# Mutating a minibinder against an insecticidal crystal-related protein

The target is an insecticidal crystal-related protein from Enterobacterales, or possibly one domain of it.

Target sequence: MSEIEAISLKAPISVIAKVTNKSVYKLKLIQDSIRLDQGEWTTLPPQLINKSSDNTPGKGIWRSDSNSLLGGVAGRCTYVFVDSKGEIYSIYITWNNPLIGSSSYSISTDYEGDDLHLSYSAENGNNPIVEYTIVS

Starting binder and first reference: RRYRYVYYDADGRRHYTTVRDDDYPDAAERALTRAFYRKALATAKSPEERRRRRQDIFENIDDFLAEARRQ

All structures and effects on binding are a prediction model's estimates, presumably reasonable but not measured.

## Design 1: R4A and R54P

R4A with R54P in the binder is expected to lower affinity for the target. R4, on strand 1, gives up a salt bridge to target E112, and R54, on helix 2, originally rests against target G86. The variant cannot be placed reliably. Proline may disrupt the helix, but either mutation could be responsible.

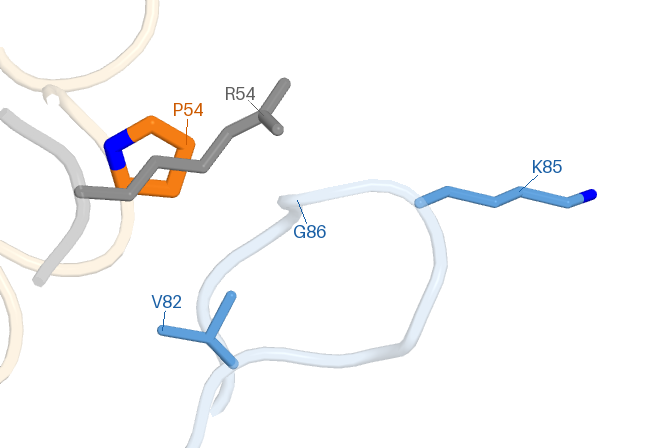
R54P near target V82, K85 and G86, with the old side chain gray, the new one orange and target residues blue. These views use one predicted model apiece and draw its polar contacts as dashes; the discussion ignores those that don't recur across predictions.

## Design 2: R34I and R54T

Under R34I and R54T, predicted affinity goes down sharply. Binder R34, on helix 1, lies against target E87 and Y89 and pairs with D110, a salt bridge isoleucine cannot make. Both replacements are also β-branched, which may strain their helices, though there is no dependable pose to inspect.

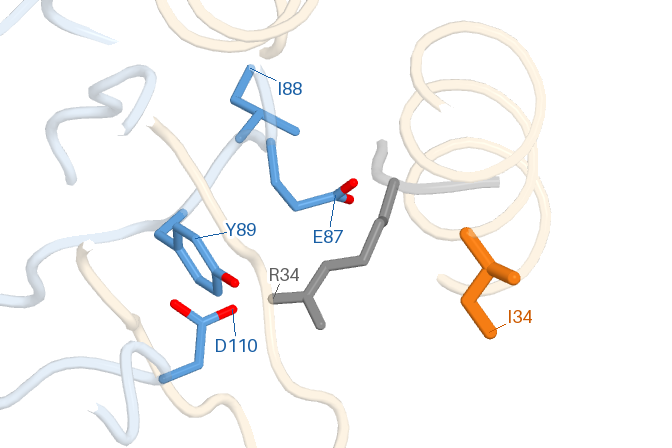
R34I, laid onto the earlier pose, with target E87, I88, Y89 and D110.

## Design 3: R34W and R38K

In silico, R34W with R38K should lower affinity. These helix 1 arginines form salt bridges with target D110 and E87, respectively. Lysine keeps its charge, whereas tryptophan offers this acidic patch only neutral bulk, plausibly the greater cost. The new contacts remain uncertain.

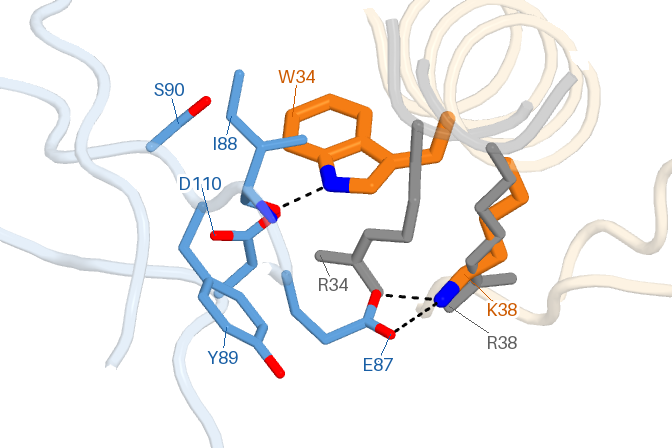
R34W and R38K with target E87, I88, Y89, S90 and D110.

## Design 4: Y5E and D26A

Y5E with D26A is expected to raise affinity, and this design becomes the reference. Binder Y5, on strand 1, leans on target S108, while D26, on helix 1, grazes target T78 and Y92. Neither replacement holds a steady contact.

The binder shifts, bringing its I61 and D62 against target I30, although D62 also nears the like-charged target D32. Strand 1 loses hydrogen bonds to target T109 and L116. These mixed changes do not readily explain the gain.

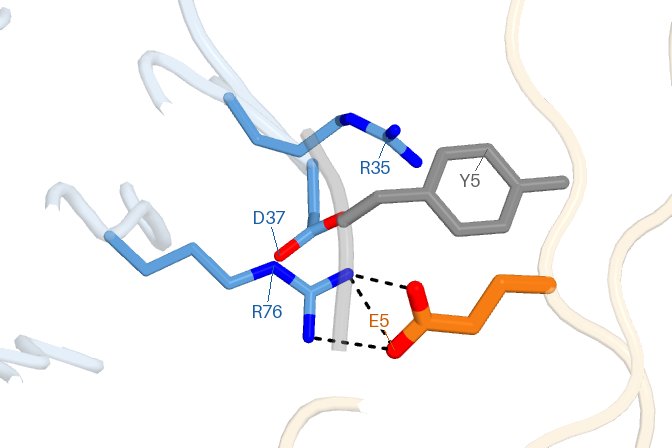
Y5E, with the old binder laid onto the new pose, and target R35, D37 and R76.

## Design 5: R54K and R69M

Under R54K and R69M, computed affinity falls steeply, and no convincing pose emerges. Binder R54 hydrogen-bonds to the backbone of target G86 in the reference, and R69, on helix 3, pairs with target D32. Methionine cannot keep that salt bridge, and lysine may reproduce the hydrogen bond poorly.

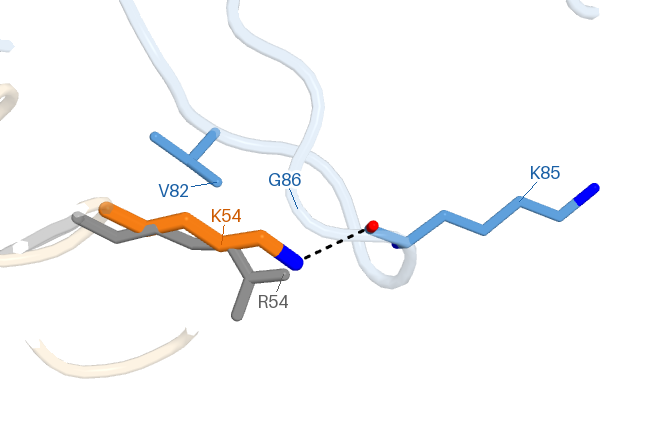
R54K with target V82, K85 and G86.

## Design 6: Y24W and F58W

In silico, Y24W with F58W should weaken binding. The binder's loop residue Y24 skims target R76, and W24 finds no lasting partner. On helix 2, W58 keeps phenylalanine's contacts with target K26, K28, V80 and V82, adding F81 and a backbone hydrogen bond to K28. The shifted pose restores some strand 1 contacts but separates binder I61 from target I30. The contacts alone leave the decline unexplained.

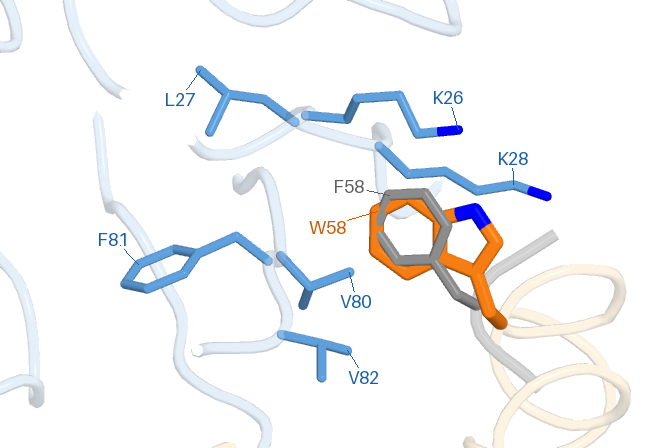
F58W with target K26, L27, K28, V80, F81 and V82.

## Design 7: Y24H and R54Q

Y24H with R54Q is expected to raise affinity, and both are carried into the new reference. Binder H24 has no steady contact, while Q54 preserves arginine's packing and hydrogen bond at target G86, suggesting that positive charge is dispensable there. As the pose shifts, binder A26, R30 and F58 meet target Y92, S90 and F81, respectively, and binder I61 and D62 loosen from target I30. Either mutation could drive the gain.

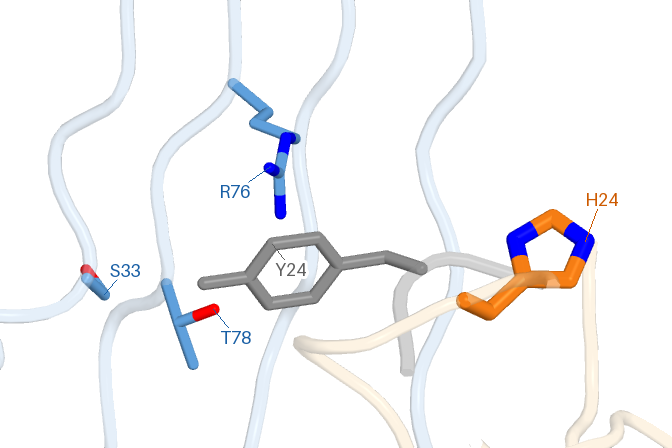
Y24H with target S33, R76 and T78.

## Design 8: E5S and Y37W

Under E5S and Y37W, modelled affinity goes down. Binder position 5 only brushes target S108 and T109 either way. Y37, on helix 1, lies along target G86, E87 and I88 and hydrogen-bonds to the G86 backbone. Tryptophan keeps that bond but sits against V82 and I88, perhaps fitting the surface less well. New hydrogen bonds from binder Y8 to target H117 and L118 do not rescue the design.

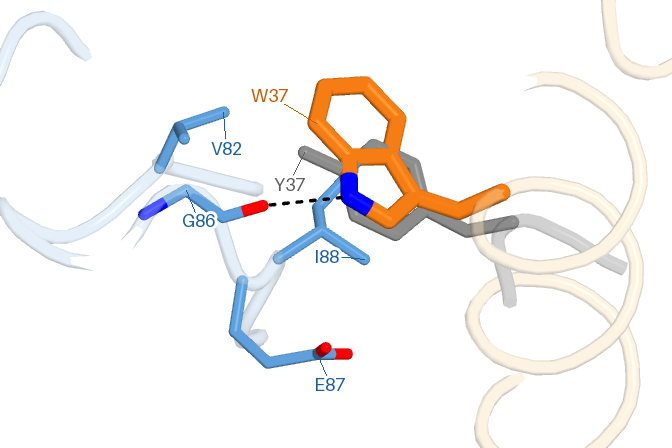
Y37W with target V82, G86, E87 and I88.

## Design 9: Y37V and E59Y

In silico, Y37V with E59Y should lower affinity greatly. Binder V37, short and lacking a hydroxyl, retains only target I88. On helix 2, Y59 replaces glutamate's salt bridge to target K26 with a hydrogen bond and loses the backbone bond to K28. Weakening both anchors probably accounts for the drop.

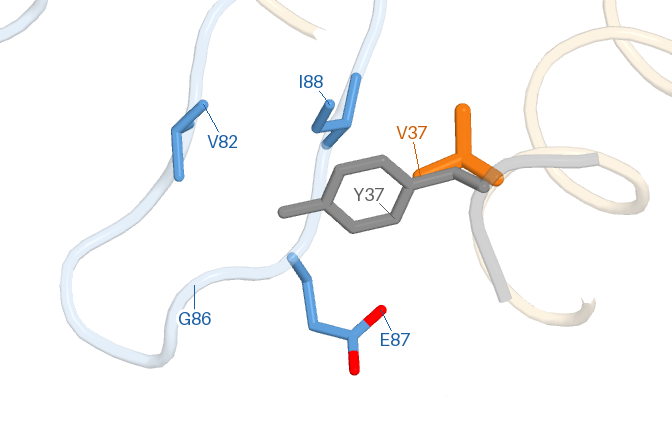
Y37V with target V82, G86, E87 and I88.

## Design 10: A10Y and R14H

A10Y with R14H is expected to reduce affinity substantially. In a binder loop, A10 just reaches target Y120, and tyrosine settles on nothing. On strand 2, R14's hydrogen bonds to the backbone of target E112 and G113 give way to a backbone pairing between H14 and target A122. The binder moves and its E59 loses target K26, so arginine's reach may help hold the pose.

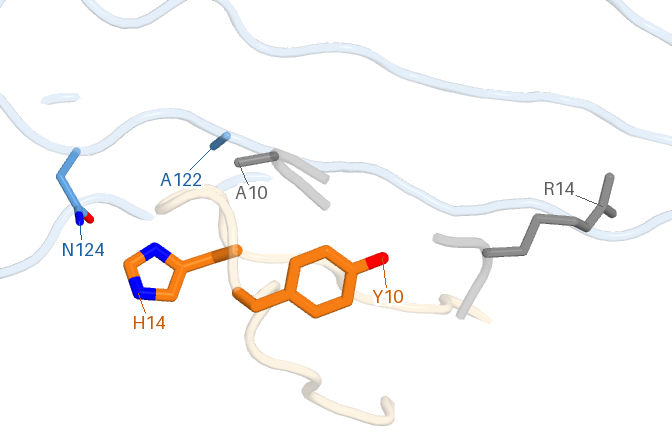
R14H and A10Y, with the old binder laid onto the new pose, and target A122 and N124.

## Design 11: E29L and T33V

Under E29L and T33V, predicted affinity goes up, making this the reference. Both sit on helix 1. Where E29 has no stable partner, leucine reaches target I30 and S33. Where T33 only grazes target I30, V80 and I88, valine swaps a hydroxyl for a methyl and settles against I88. Nonpolar side chains probably suit this largely hydrophobic surface, and a salt bridge gained between binder R30 and target D110 may also help.

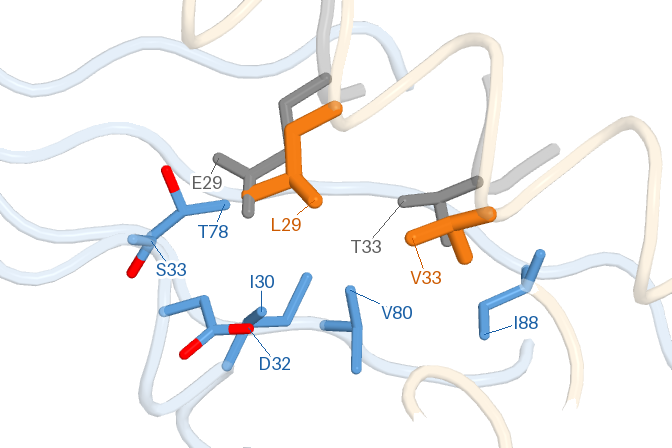
E29L and T33V with target I30, D32, S33, T78, V80 and I88.

## Design 12: A26D and I61V

In silico, A26D with I61V should lower affinity markedly. Binder position 26 trades packing against target Y92 for a hydrogen bond to T78. On helix 3, V61 rests on target K28, replacing isoleucine's light touches there and at L29, I30, V80 and I88. Binder R34 also loses its salt bridge to target E87. Aspartate may be costly to desolvate here, consistent with design 4, though neither design isolates it.

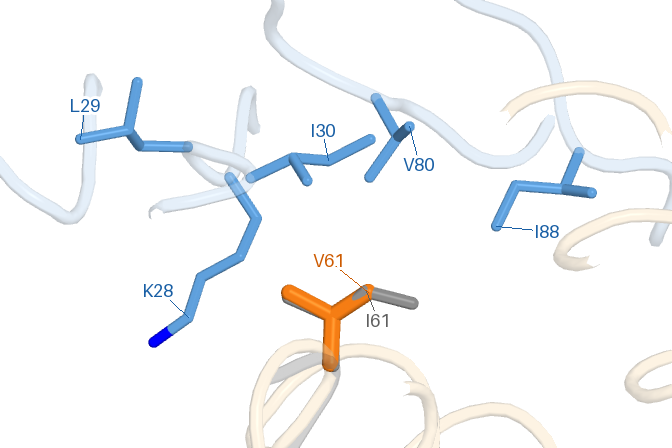
I61V with target K28, L29, I30, V80 and I88.

## Design 13: E5Y and Y37W

E5Y with Y37W is expected to lower affinity considerably. Binder Y5 still touches target Y92 but lacks glutamate's hydrogen bond to S108, and binder Y3 and V6 lose their packing against target D110 and E112. Binder W37 again favors target V82 over E87. Both designs carrying W37 decline, but both also replace E5, so the causes cannot be separated.

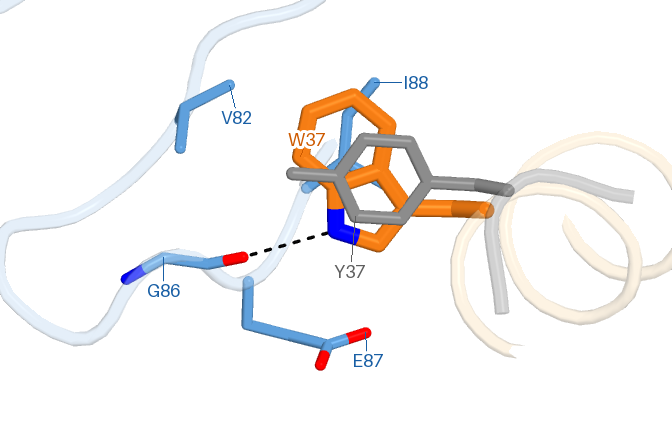
Y37W beside target V82, G86, E87 and I88.

## Design 14: R4H and Y37I

Under R4H and Y37I, computed affinity drops sharply, leaving no trustworthy pose. Binder R4 lies against target E112, which a shorter, mostly neutral histidine probably complements less well. Isoleucine lacks both the ring that spans target G86 to I88 and a side-chain donor for the G86 backbone.

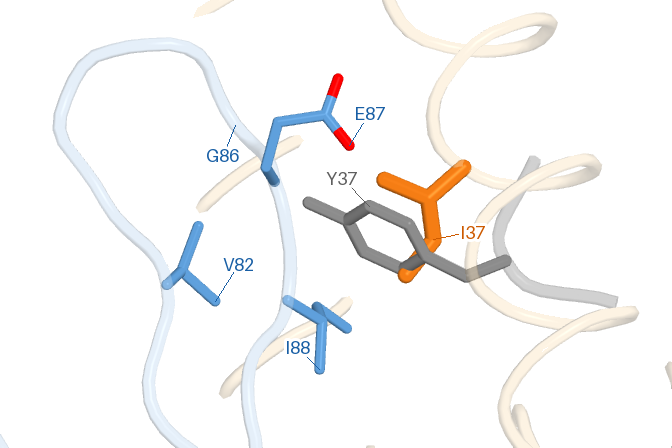
Y37I with target V82, G86, E87 and I88.

## Design 15: R4N and D62I

In silico, R4N with D62I should weaken binding greatly. Asparagine removes the positive charge beside target E112. Binder D62, on helix 3, contacts target Q31 and hydrogen-bonds to its backbone, a polar role that isoleucine is unlikely to fill. The variant's placement is too uncertain to confirm either explanation.

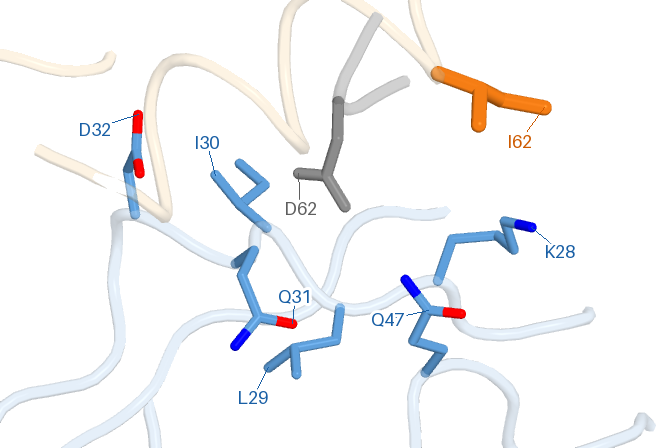
D62I, laid onto the earlier pose, with target K28, L29, I30, Q31, D32 and Q47.

## Design 16: V6T and E59D

V6T with E59D is expected to lower affinity steeply. Binder V6, on strand 1, pairs backbone to backbone with target T109 and touches E112, whereas threonine contacts L118 instead. Binder D59 keeps the backbone bond to target K28 but loses the K26 salt bridge, presumably because it is a methylene shorter. Binder R14 also lets go of the target E112 backbone.

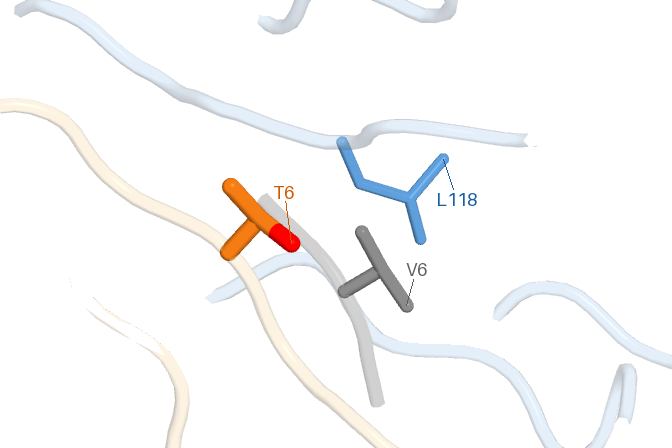
V6T, with the old binder laid onto the new pose, and target L118.

## Design 17: E5L and R30K

Under E5L and R30K, predicted affinity falls far below that of the reference. Leucine cannot supply binder E5's hydrogen bond to target S108. Lysine preserves binder R30's charge but lacks its broad guanidinium, which may matter against target D110. No reliable pose is available to check this.

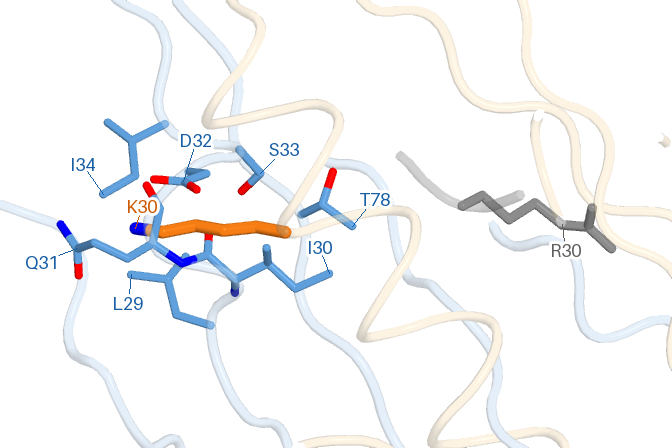
R30K, laid onto the earlier pose, with target L29 through I34 and T78.

## The final design and what the target wants

Design 11 is the best overall, with predicted binding far better than at the start. It carries Y5E, Y24H, D26A, E29L, T33V and R54Q.

Final sequence: RRYREVYYDADGRRHYTTVRDDDHPAAALRALVRAFYRKALATAKSPEERRRRQQDIFENIDDFLAEARRQ

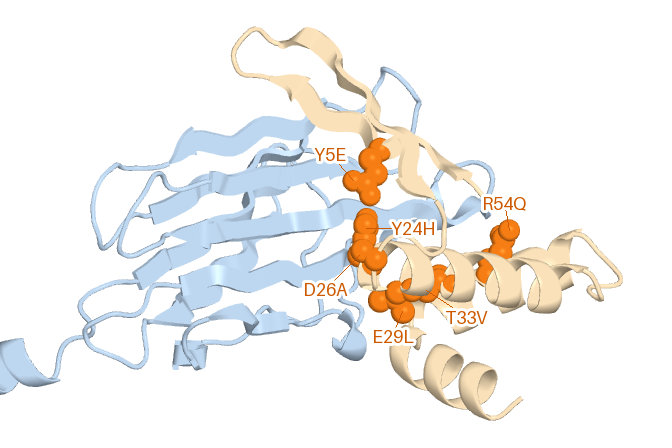
The final complex, with the target pale blue, the binder pale orange and side chains that differ from the start as orange spheres.

Because the mutations come in pairs, preferences at single positions are inferences. On binder helix 1, the predictions favor arginines at 30, 34 and 38 facing target D110 and E87, alongside nonpolar A26, L29 and V33 against target Y92, I30 and I88. Target G86 appears best served by tyrosine at binder position 37 and a hydrogen-bond donor such as glutamine at 54.

Further along, they favor binder F58 on the target patch around V80 and V82, and a glutamate at binder position 59 to reach target K26. Binder D62, L65 and R69 supply polar, hydrophobic and basic partners for target Q31, I30 and D32. On the binder's strands, the favored set is E5 bonding to target S108, V6 pairing with target T109, and arginines at 4 and 14 beside target E112.

The predictions argue against removing the binder's interface salt bridges, replacing Y37, enlarging F58, restoring aspartate at 26, or putting proline or threonine at 54. Even conservative swaps deserve caution where a contact depends on a side chain's reach.